Minibinder edits against a PilZ domain-containing protein

The target is a PilZ domain-containing protein from Oligoflexales.

Target sequence: MSGQAVRRRYIRAAPDDNEYVQIDHKLEGDFTFSYAALVVEESPLGGCSIVCLDSVGLEKGSVCRMKVGHMAPLRSEIVWVKVLDEHVVRLGVKFLE

Starting binder sequence: MSSRRIARRMLRFLREMAEEAARRGDRSELRAIIKMARKIIRIFEIEDDEARALLEYLEELLQ

Predicted starting complex, target first:
Amino acid sequence: MSGQAVRRRYIRAAPDDNEYVQIDHKLEGDFTFSYAALVVEESPLGGCSIVCLDSVGLEKGSVCRMKVGHMAPLRSEIVWVKVLDEHVVRLGVKFLE
Amino acid sequence: MSSRRIARRMLRFLREMAEEAARRGDRSELRAIIKMARKIIRIFEIEDDEARALLEYLEELLQ
């Protein structure tokens, strides 16, 4: 029986097919949903950018856990924040694993 | 992608999550999902029958 390694999912962003993200502000314990987001762009350097509400309360330097699609939660750091619209932000995310 | 399109995709995602949480009996997650859905609807000013029906549906899952 061959083992199947858990791998970070390949992310492809298209206008109508954004991947869903669940955010948990806690760094330990069972993963629980706090906020939802959408993946907008993936980075070849092991990260992505996401769009969510500004009430998410994450700033540059914040660390949280994120589930992208059905992947296991990944420890994640916010490396930049850009305001897109009233109440909408785009966050640059680096996966720490 | 426009803000309104982003909001509608987030609502679709939340509905799917809510249905799964309901199957697991996770009422805490259901309440969090409903709270998020209400925020999205308010912030993006989604004032149509579909959004109203969604909130009613999510509340029924919690019942």
């Amino acid at each position: 029986m061959s083992g199947q390694a858990v791998r970070r999912r390949y992310i492809r962003a298209a206008p109508d097919d954004n991947e869903y993200v669940q955010i948990d502000h806690k760094l330990e314990g069972d993963f629980t949903f706090s906020y939802a987001a959408l993946v907008v762009e993936e980075s070849p350097l092991g990260g992505c950018s996401i769009v969510c509400l500004d009430s998410v309360g994450l700033e540059k330097g914040s660390v949280c856990r994120m589930k992208v699609g059905h992947m296991a939660p990944l420890r994640s750091e916010i490396v930049w924040v850009k305001v897109l619209d009233e109440h909408v932000v785009r966050l640059g995310v680096k996966f720490l694993e | 992608m426009s803000s309104r399109r982003i909001a509608r995709r987030m609502l679709r995602f939340l509905r799917e999550m809510a249905e799964e949480a309901a199957r697991r009996g996770d009422r805490s997650e259901l309440r969090a999902i409903i709270k998020m859905a209400r925020k999205i609807i308010r912030i993006f000013e989604i004032e149509d029958d579909e959004a109203r029906a969604l909130l009613e549906y999510l509340e029924e899952l919690l019942q």

All structures and outcomes below are predictions from a structural model, plausible but not verified by measurement.

1. The first mutant combines S3E and M17E, placing glutamate at both sites in helix 1 of the binder. The starting sequence has no reliable placement on the target, so neither S3 nor M17 has known partners. The pair is disfavored by the calculation. The mutant cannot be placed reliably either, so contacts offer no explanation, and the loss cannot be assigned to one edit. The starting sequence remains the parent sequence, the best design so far and the one on which the next mutant is built.

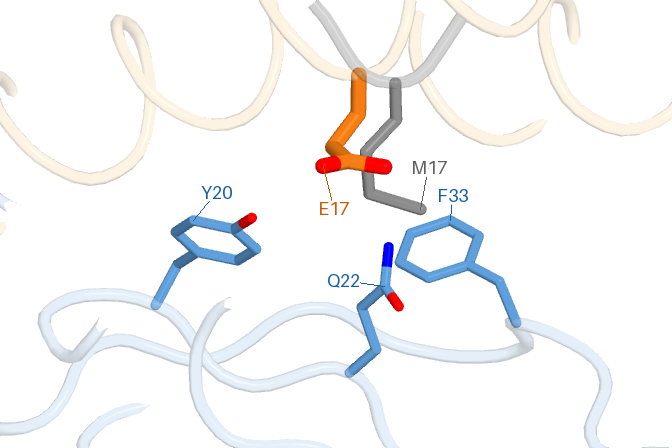
The binder's M17E edit, with the old side chain in gray, the new one in orange and target residues Y20, Q22 and F33 in blue. In every panel, a dashed line is a polar contact in that particular model; the text counts only contacts that most of the models share.

2. R9H exchanges a long, positively charged arginine in binder helix 1 for a shorter, mostly neutral histidine. R9 has no assignable contacts in the parent sequence. Predicted binding is essentially unchanged. The model still does not settle on a binding mode, so the result says little about what this position needs. The edit is not kept.

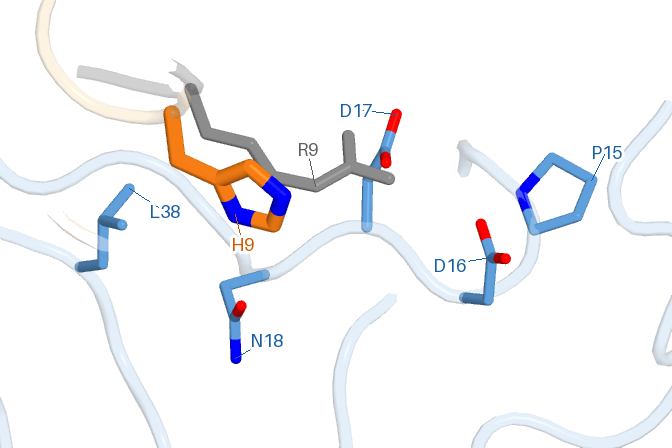
The binder's R9H edit, shown with target P15, D16, D17, N18 and L38.

3. R9L puts a hydrophobic leucine in place of the same binder arginine, whose partners are still undefined. The calculation has no real preference between mutant and parent sequence. L9 now lies against target L38, a chemically reasonable pairing of nonpolar side chains, but apparently not enough to improve the design. R9 stays.

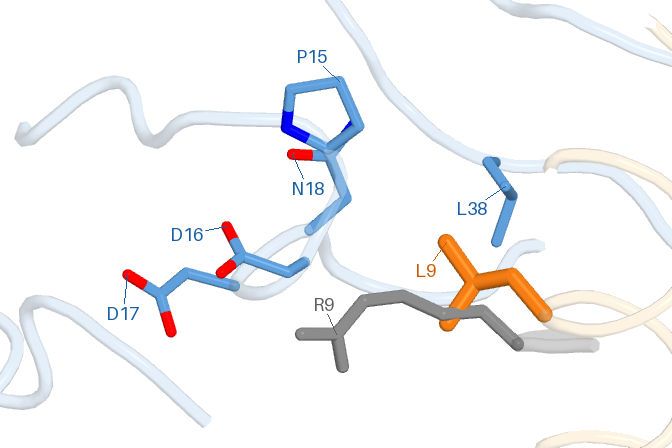
The binder's R9L edit, shown with target P15 through N18 and L38.

4. K39E reverses a charge in binder helix 2, where K39 has no dependable contacts to report. Predicted binding is improved. The binder now has a defined position on the target, with E39 hydrogen bonding to target Y35 and S55. Both of these carry hydroxyl groups that can donate to a carboxylate, so glutamate probably helps fix helix 2 in place in a way that lysine does not. K39E enters the parent sequence.

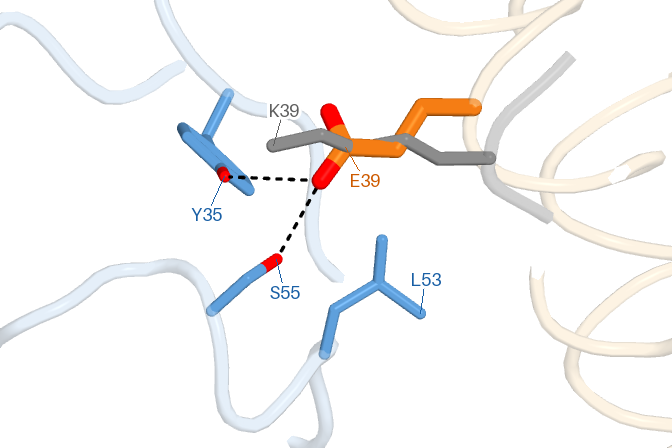
The binder's K39E edit, with target Y35, L53 and S55.

5. R9W introduces a bulky tryptophan into binder helix 1. In the new parent sequence, R9 forms a salt bridge with target E19 and rests against target L38. The mutant is predicted to bind worse, and the model can no longer position it with confidence. Loss of the charge pair, the bulk of the indole ring, or both may be responsible. The earlier histidine and leucine edits perhaps cost nothing because their parent sequence had no settled interface to disturb. R9 is retained.

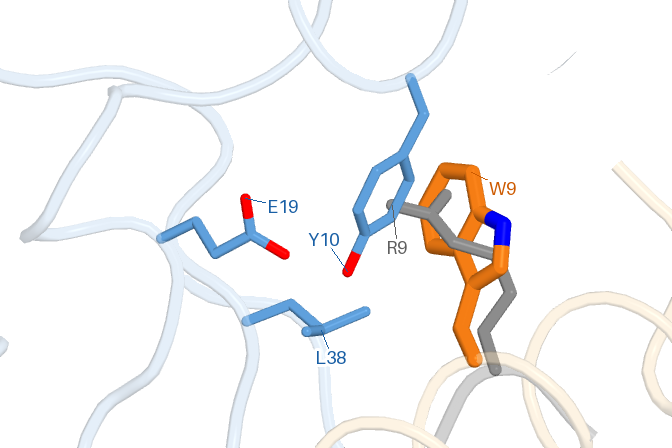
The binder's R9W edit, with target Y10, E19 and L38.

6. M36E places a negative charge in binder helix 2, where M36 sits against target F33, Y35 and A36. Predicted binding is reduced. E36 still touches target F33 and Y35 but loses A36. The likely problem is that a carboxylate gives up water to lie on this largely nonpolar patch and gains no hydrogen bond in return. The edit is dropped.

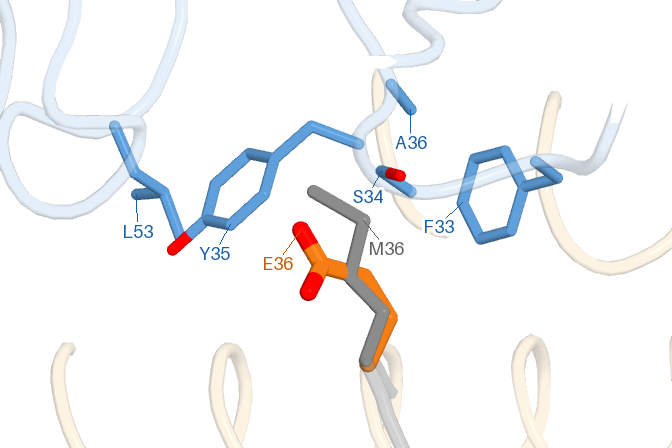
The binder's M36E edit, with target F33, S34, Y35, A36 and L53.

7. M17L and M36H are made together. Binder M17, in helix 1, contacts target Q22 and F33, while binder M36, in helix 2, contacts target F33, Y35 and A36. This mutant is favored by the calculation. L17 keeps the partners of the old methionine. H36 does too, and also reaches target L53 and hydrogen bonds to the backbone of target A36. Elsewhere, binder F13 picks up target V21. Histidine may suit this patch better than glutamate because it offers a flat ring and a hydrogen bond donor without needing a charge. Neither edit is tested alone, however, so the credit belongs to the pair, and both are carried forward.

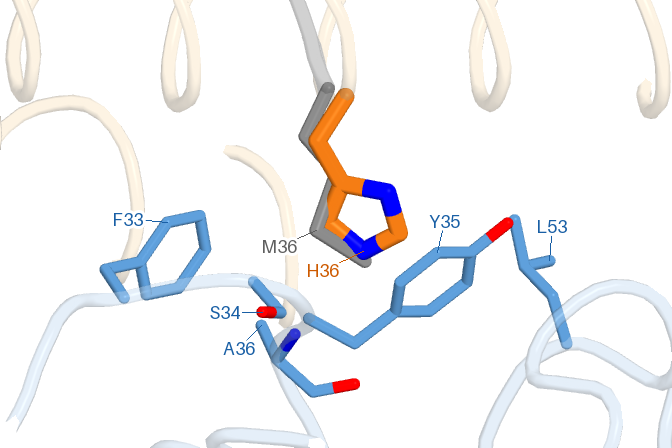
The binder's M36H edit, with target F33, S34, Y35, A36 and L53.

8. L17Y replaces the helix 1 leucine that touches target Q22 and F33 with a larger, aromatic tyrosine. Predicted binding is sharply reduced. Y17 contacts target Y20 and Q22 and hydrogen bonds to Q22, but it no longer meets F33, and binder F13 loses its own contact with target Q22. The ring seems to disrupt nonpolar packing that is worth more than the added hydrogen bond. The parent sequence keeps L17.

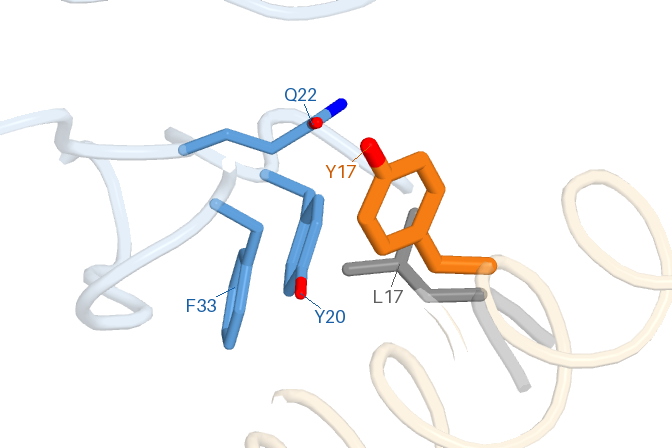
The binder's L17Y edit, with target Y20, Q22 and F33.

9. I6V trims one carbon from a helix 1 side chain that leans on target V51. The mutant is predicted to bind worse. The binder's new valine only grazes V51. Since both residues are hydrophobic and beta-branched, reach is the likely difference, with isoleucine long enough to fill the space against the target. I6 stays.

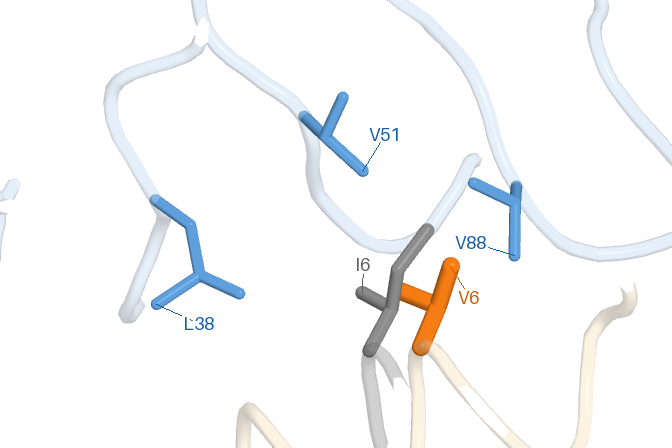
The binder's I6V edit, with target L38, V51 and V88.

10. S3V makes a position near the start of binder helix 1 nonpolar. In the parent sequence, S3 hydrogen bonds to target D85. The calculation disfavors the edit. V3 touches target D85 and V88, but its side chain has no donor to offer the aspartate. The new packing probably fails to make up for the lost polar interaction, and S3 is retained.

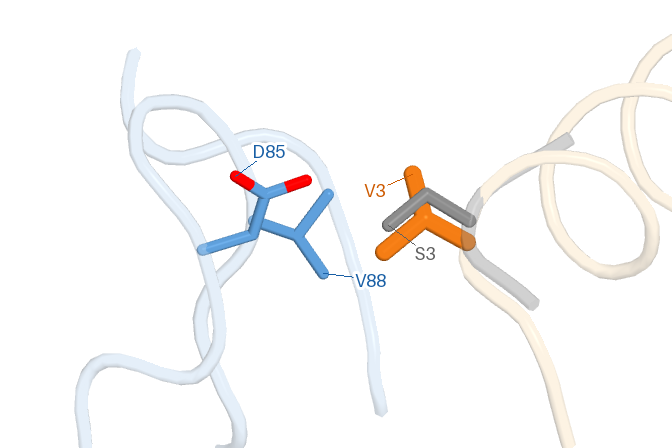
The binder's S3V edit, with the old binder laid onto the new pose and target D85 and V88 drawn.

11. F13W enlarges an aromatic residue in the middle of binder helix 1, where F13 contacts target Y20, V21, Q22 and A36. This mutant is predicted to bind far worse. W13 keeps target Y20 and meets L38, but gives up V21, Q22 and A36, while binder R9 loses its contact with target L38. The indole appears too large for the site that holds the phenyl ring, and may displace its neighbor as it settles elsewhere. The edit is discarded.

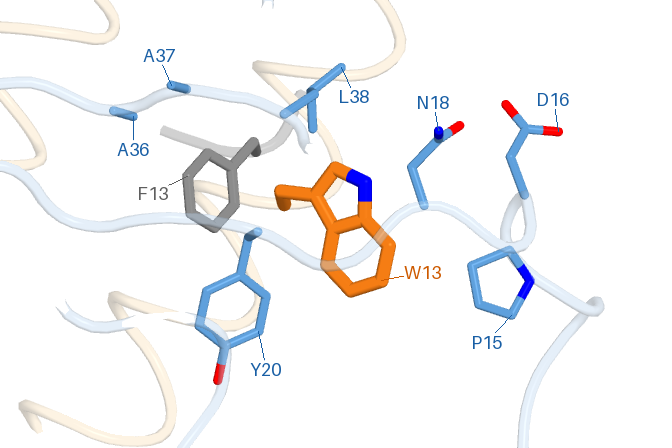
The binder's F13W edit, with target residues including Y20, A36, A37 and L38.

12. F44I swaps an aromatic ring for a smaller, branched side chain at the end of binder helix 2. F44 lies against target L53, H87 and V88. Predicted binding is improved. I44 keeps target L53 and H87 and lets go of V88. The compact side chain may fit more comfortably, but the contacts alone do not explain the gain. F44I joins the parent sequence.

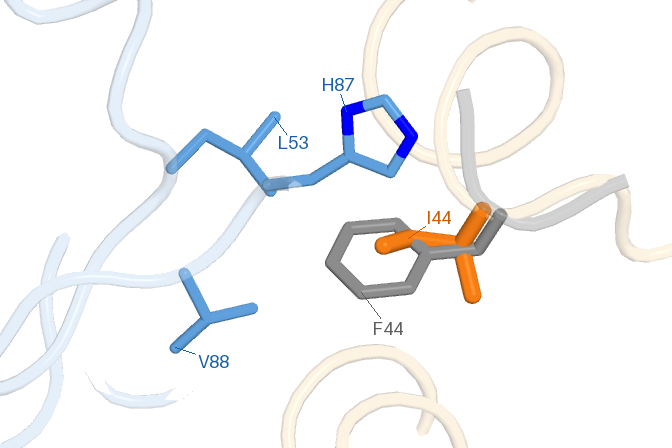
The binder's F44I edit, with target L53, H87 and V88.

13. L17R puts a long, charged arginine at the helix 1 position where leucine contacts target Q22 and F33. The edit is strongly disfavored by the calculation. R17 hydrogen bonds to target Q22, but the leucine's packing is gone. As with tyrosine, a bond to Q22 comes with the loss of F33, which suggests that this position needs a moderately sized nonpolar group against that target ring. L17 remains.

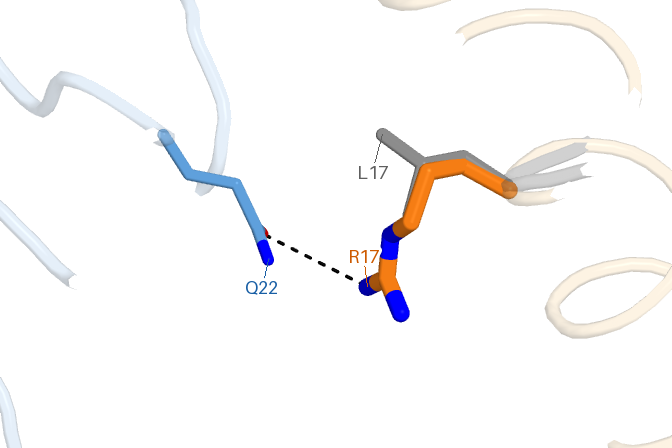
The binder's L17R edit, with the old binder superposed on the new pose and target Q22 drawn.

14. M10L replaces a flexible methionine in binder helix 1 that touches target A36 and L38. The mutant is predicted to bind better. L10 holds on to these partners and adds target A37, although binder E39 loses its hydrogen bond to target Y35. The branched leucine probably covers this nonpolar stretch of strand more closely, and it has less flexibility to give up on binding. M10L is carried forward.

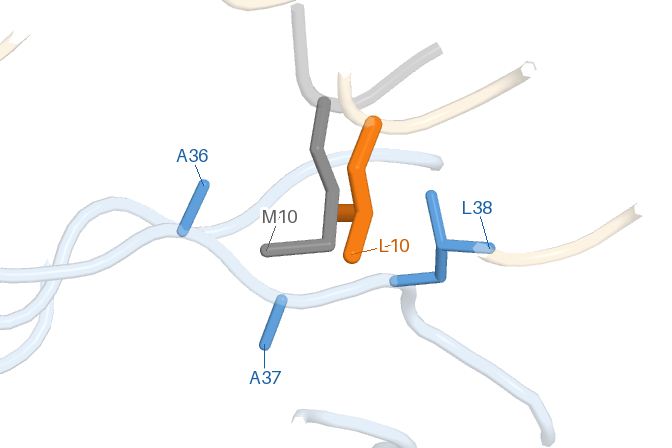
The binder's M10L edit, with target A36, A37 and L38.

15. R15L removes a charge from binder helix 1 at a position with no persistent target partner. Predicted binding is about the same. The binder shifts on the target, and L15 meets target V6, R7 and Y10. Binder R12 now touches target Y10 and hydrogen bonds to the backbone of target A13, and binder E19 touches target R7. Meanwhile, the bond from binder S3 to target D85 is lost. The new contacts near the target's N-terminus may simply offset that loss, or may contribute little. The edit is not adopted.

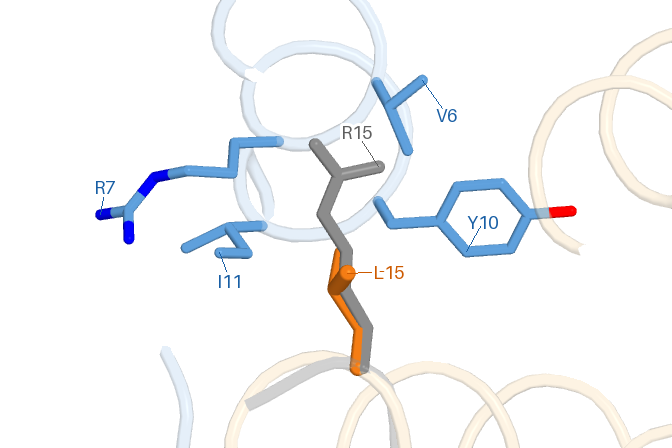
The binder's R15L edit, with the old binder laid onto the new pose and target V6, R7, Y10 and I11 drawn.

16. I33Q introduces a polar amide into binder helix 2, where I33 rests on target F33. The calculation rates the mutant about level with the parent sequence. Q33 still touches target F33, and binder E29 gains contact with target T32 and F33, including a hydrogen bond to the F33 backbone. Glutamine's methylene groups may stand in for isoleucine, or the E29 contacts may compensate for poorer packing. I33 stays.

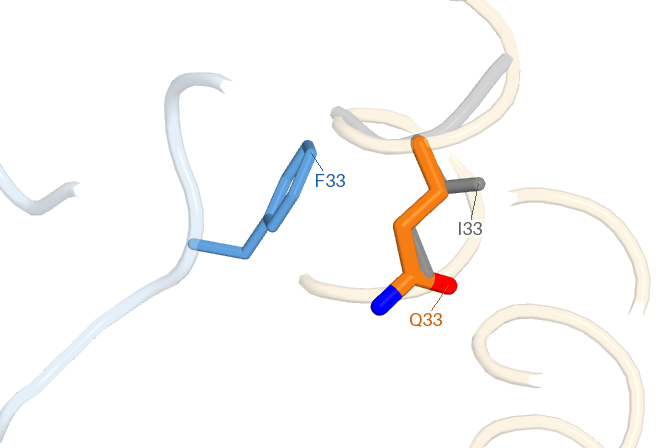
The binder's I33Q edit, with target F33.

17. E20I exchanges an acidic residue in binder helix 1 for a hydrophobic one. E20 makes no lasting contact with the target. Predicted binding is effectively unchanged. I20 does not engage the target either, which is the likely reason, and a new contact between binder E29 and target F33 brings no evident benefit. The parent sequence keeps E20.

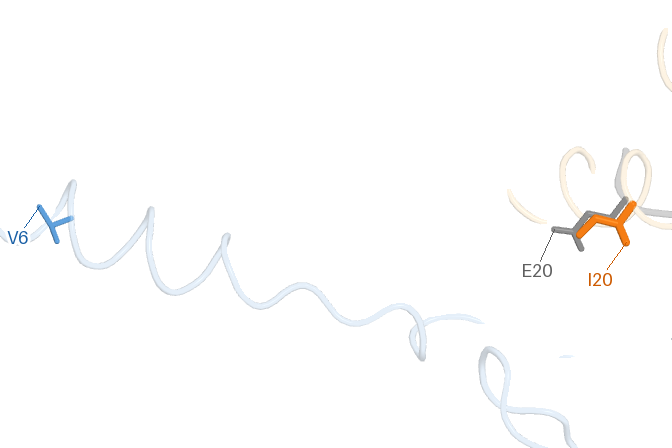
The binder's E20I edit, with target V6.

18. S3N puts asparagine in place of the helix 1 serine that hydrogen bonds to target D85. The edit is neither favored nor disfavored by the calculation. N3 preserves the bond and also lies against target D85 and V88, while binder I44 loses contact with target H87. Set beside the valine result, this suggests that bonding to D85 matters more here than added packing. The edit is not kept.

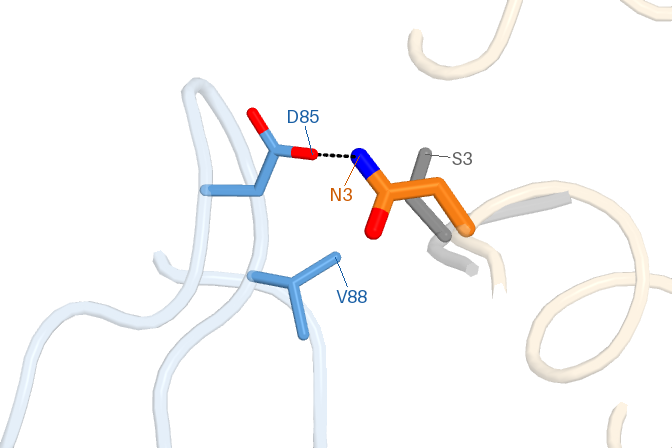
The binder's S3N edit, with target D85 and V88.

The best design overall is mutant 14, which carries M10L, M17L, M36H, K39E and F44I. It is predicted to bind far better than the starting sequence, and its interface is modelled with confidence.

Final binder sequence: MSSRRIARRLLRFLRELAEEAARRGDRSELRAIIKHAREIIRIIEIEDDEARALLEYLEELLQ

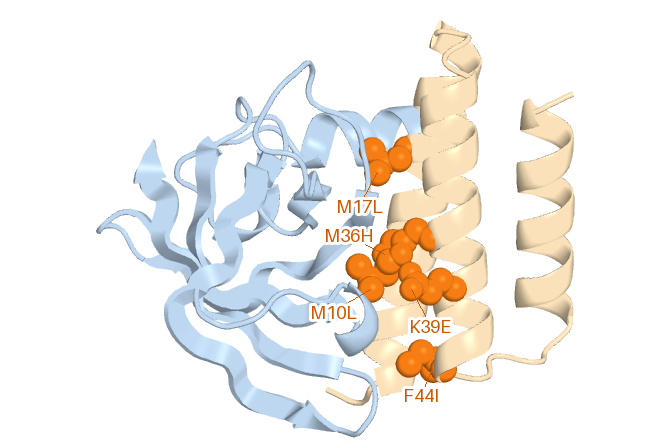
The whole final complex, with the target in pale blue, the binder in pale orange and the side chains that differ from the start as orange spheres.

Against this target, the predictions favor two helices that lay closely sized hydrophobic side chains across the target's strands and adjoining loops. On binder helix 1, I6 meets target L38 and V51, L10 covers target A36 through L38, and F13 sits among target Y20, Q22 and A36. Binder L14 and L17 both touch target F33, with L17 also reaching Q22. On helix 2, I33 contacts target F33, though glutamine is tolerated there, and I40, I43 and I44 together cover target L53 and H87. Leucine is preferred to methionine at binder position 10, and isoleucine to phenylalanine at 44.

Around this core, the predictions favor polar residues with specific partners. These are a small hydrogen bond donor at binder position 3 for target D85, arginine at 9 for target E19, and glutamate at 39 for target S55. Histidine at binder position 36, favored together with L17, bonds to the backbone of target A36.

The edits to avoid most, by these predictions, are tryptophan at binder position 13 and tyrosine or arginine at 17, even though the latter residues add a hydrogen bond. Valine at 3 or 6, tryptophan at 9 and glutamate at 36 are also disfavored, and hydrophobic residues at 15 or 20, outside the main interface, bring no predicted gain.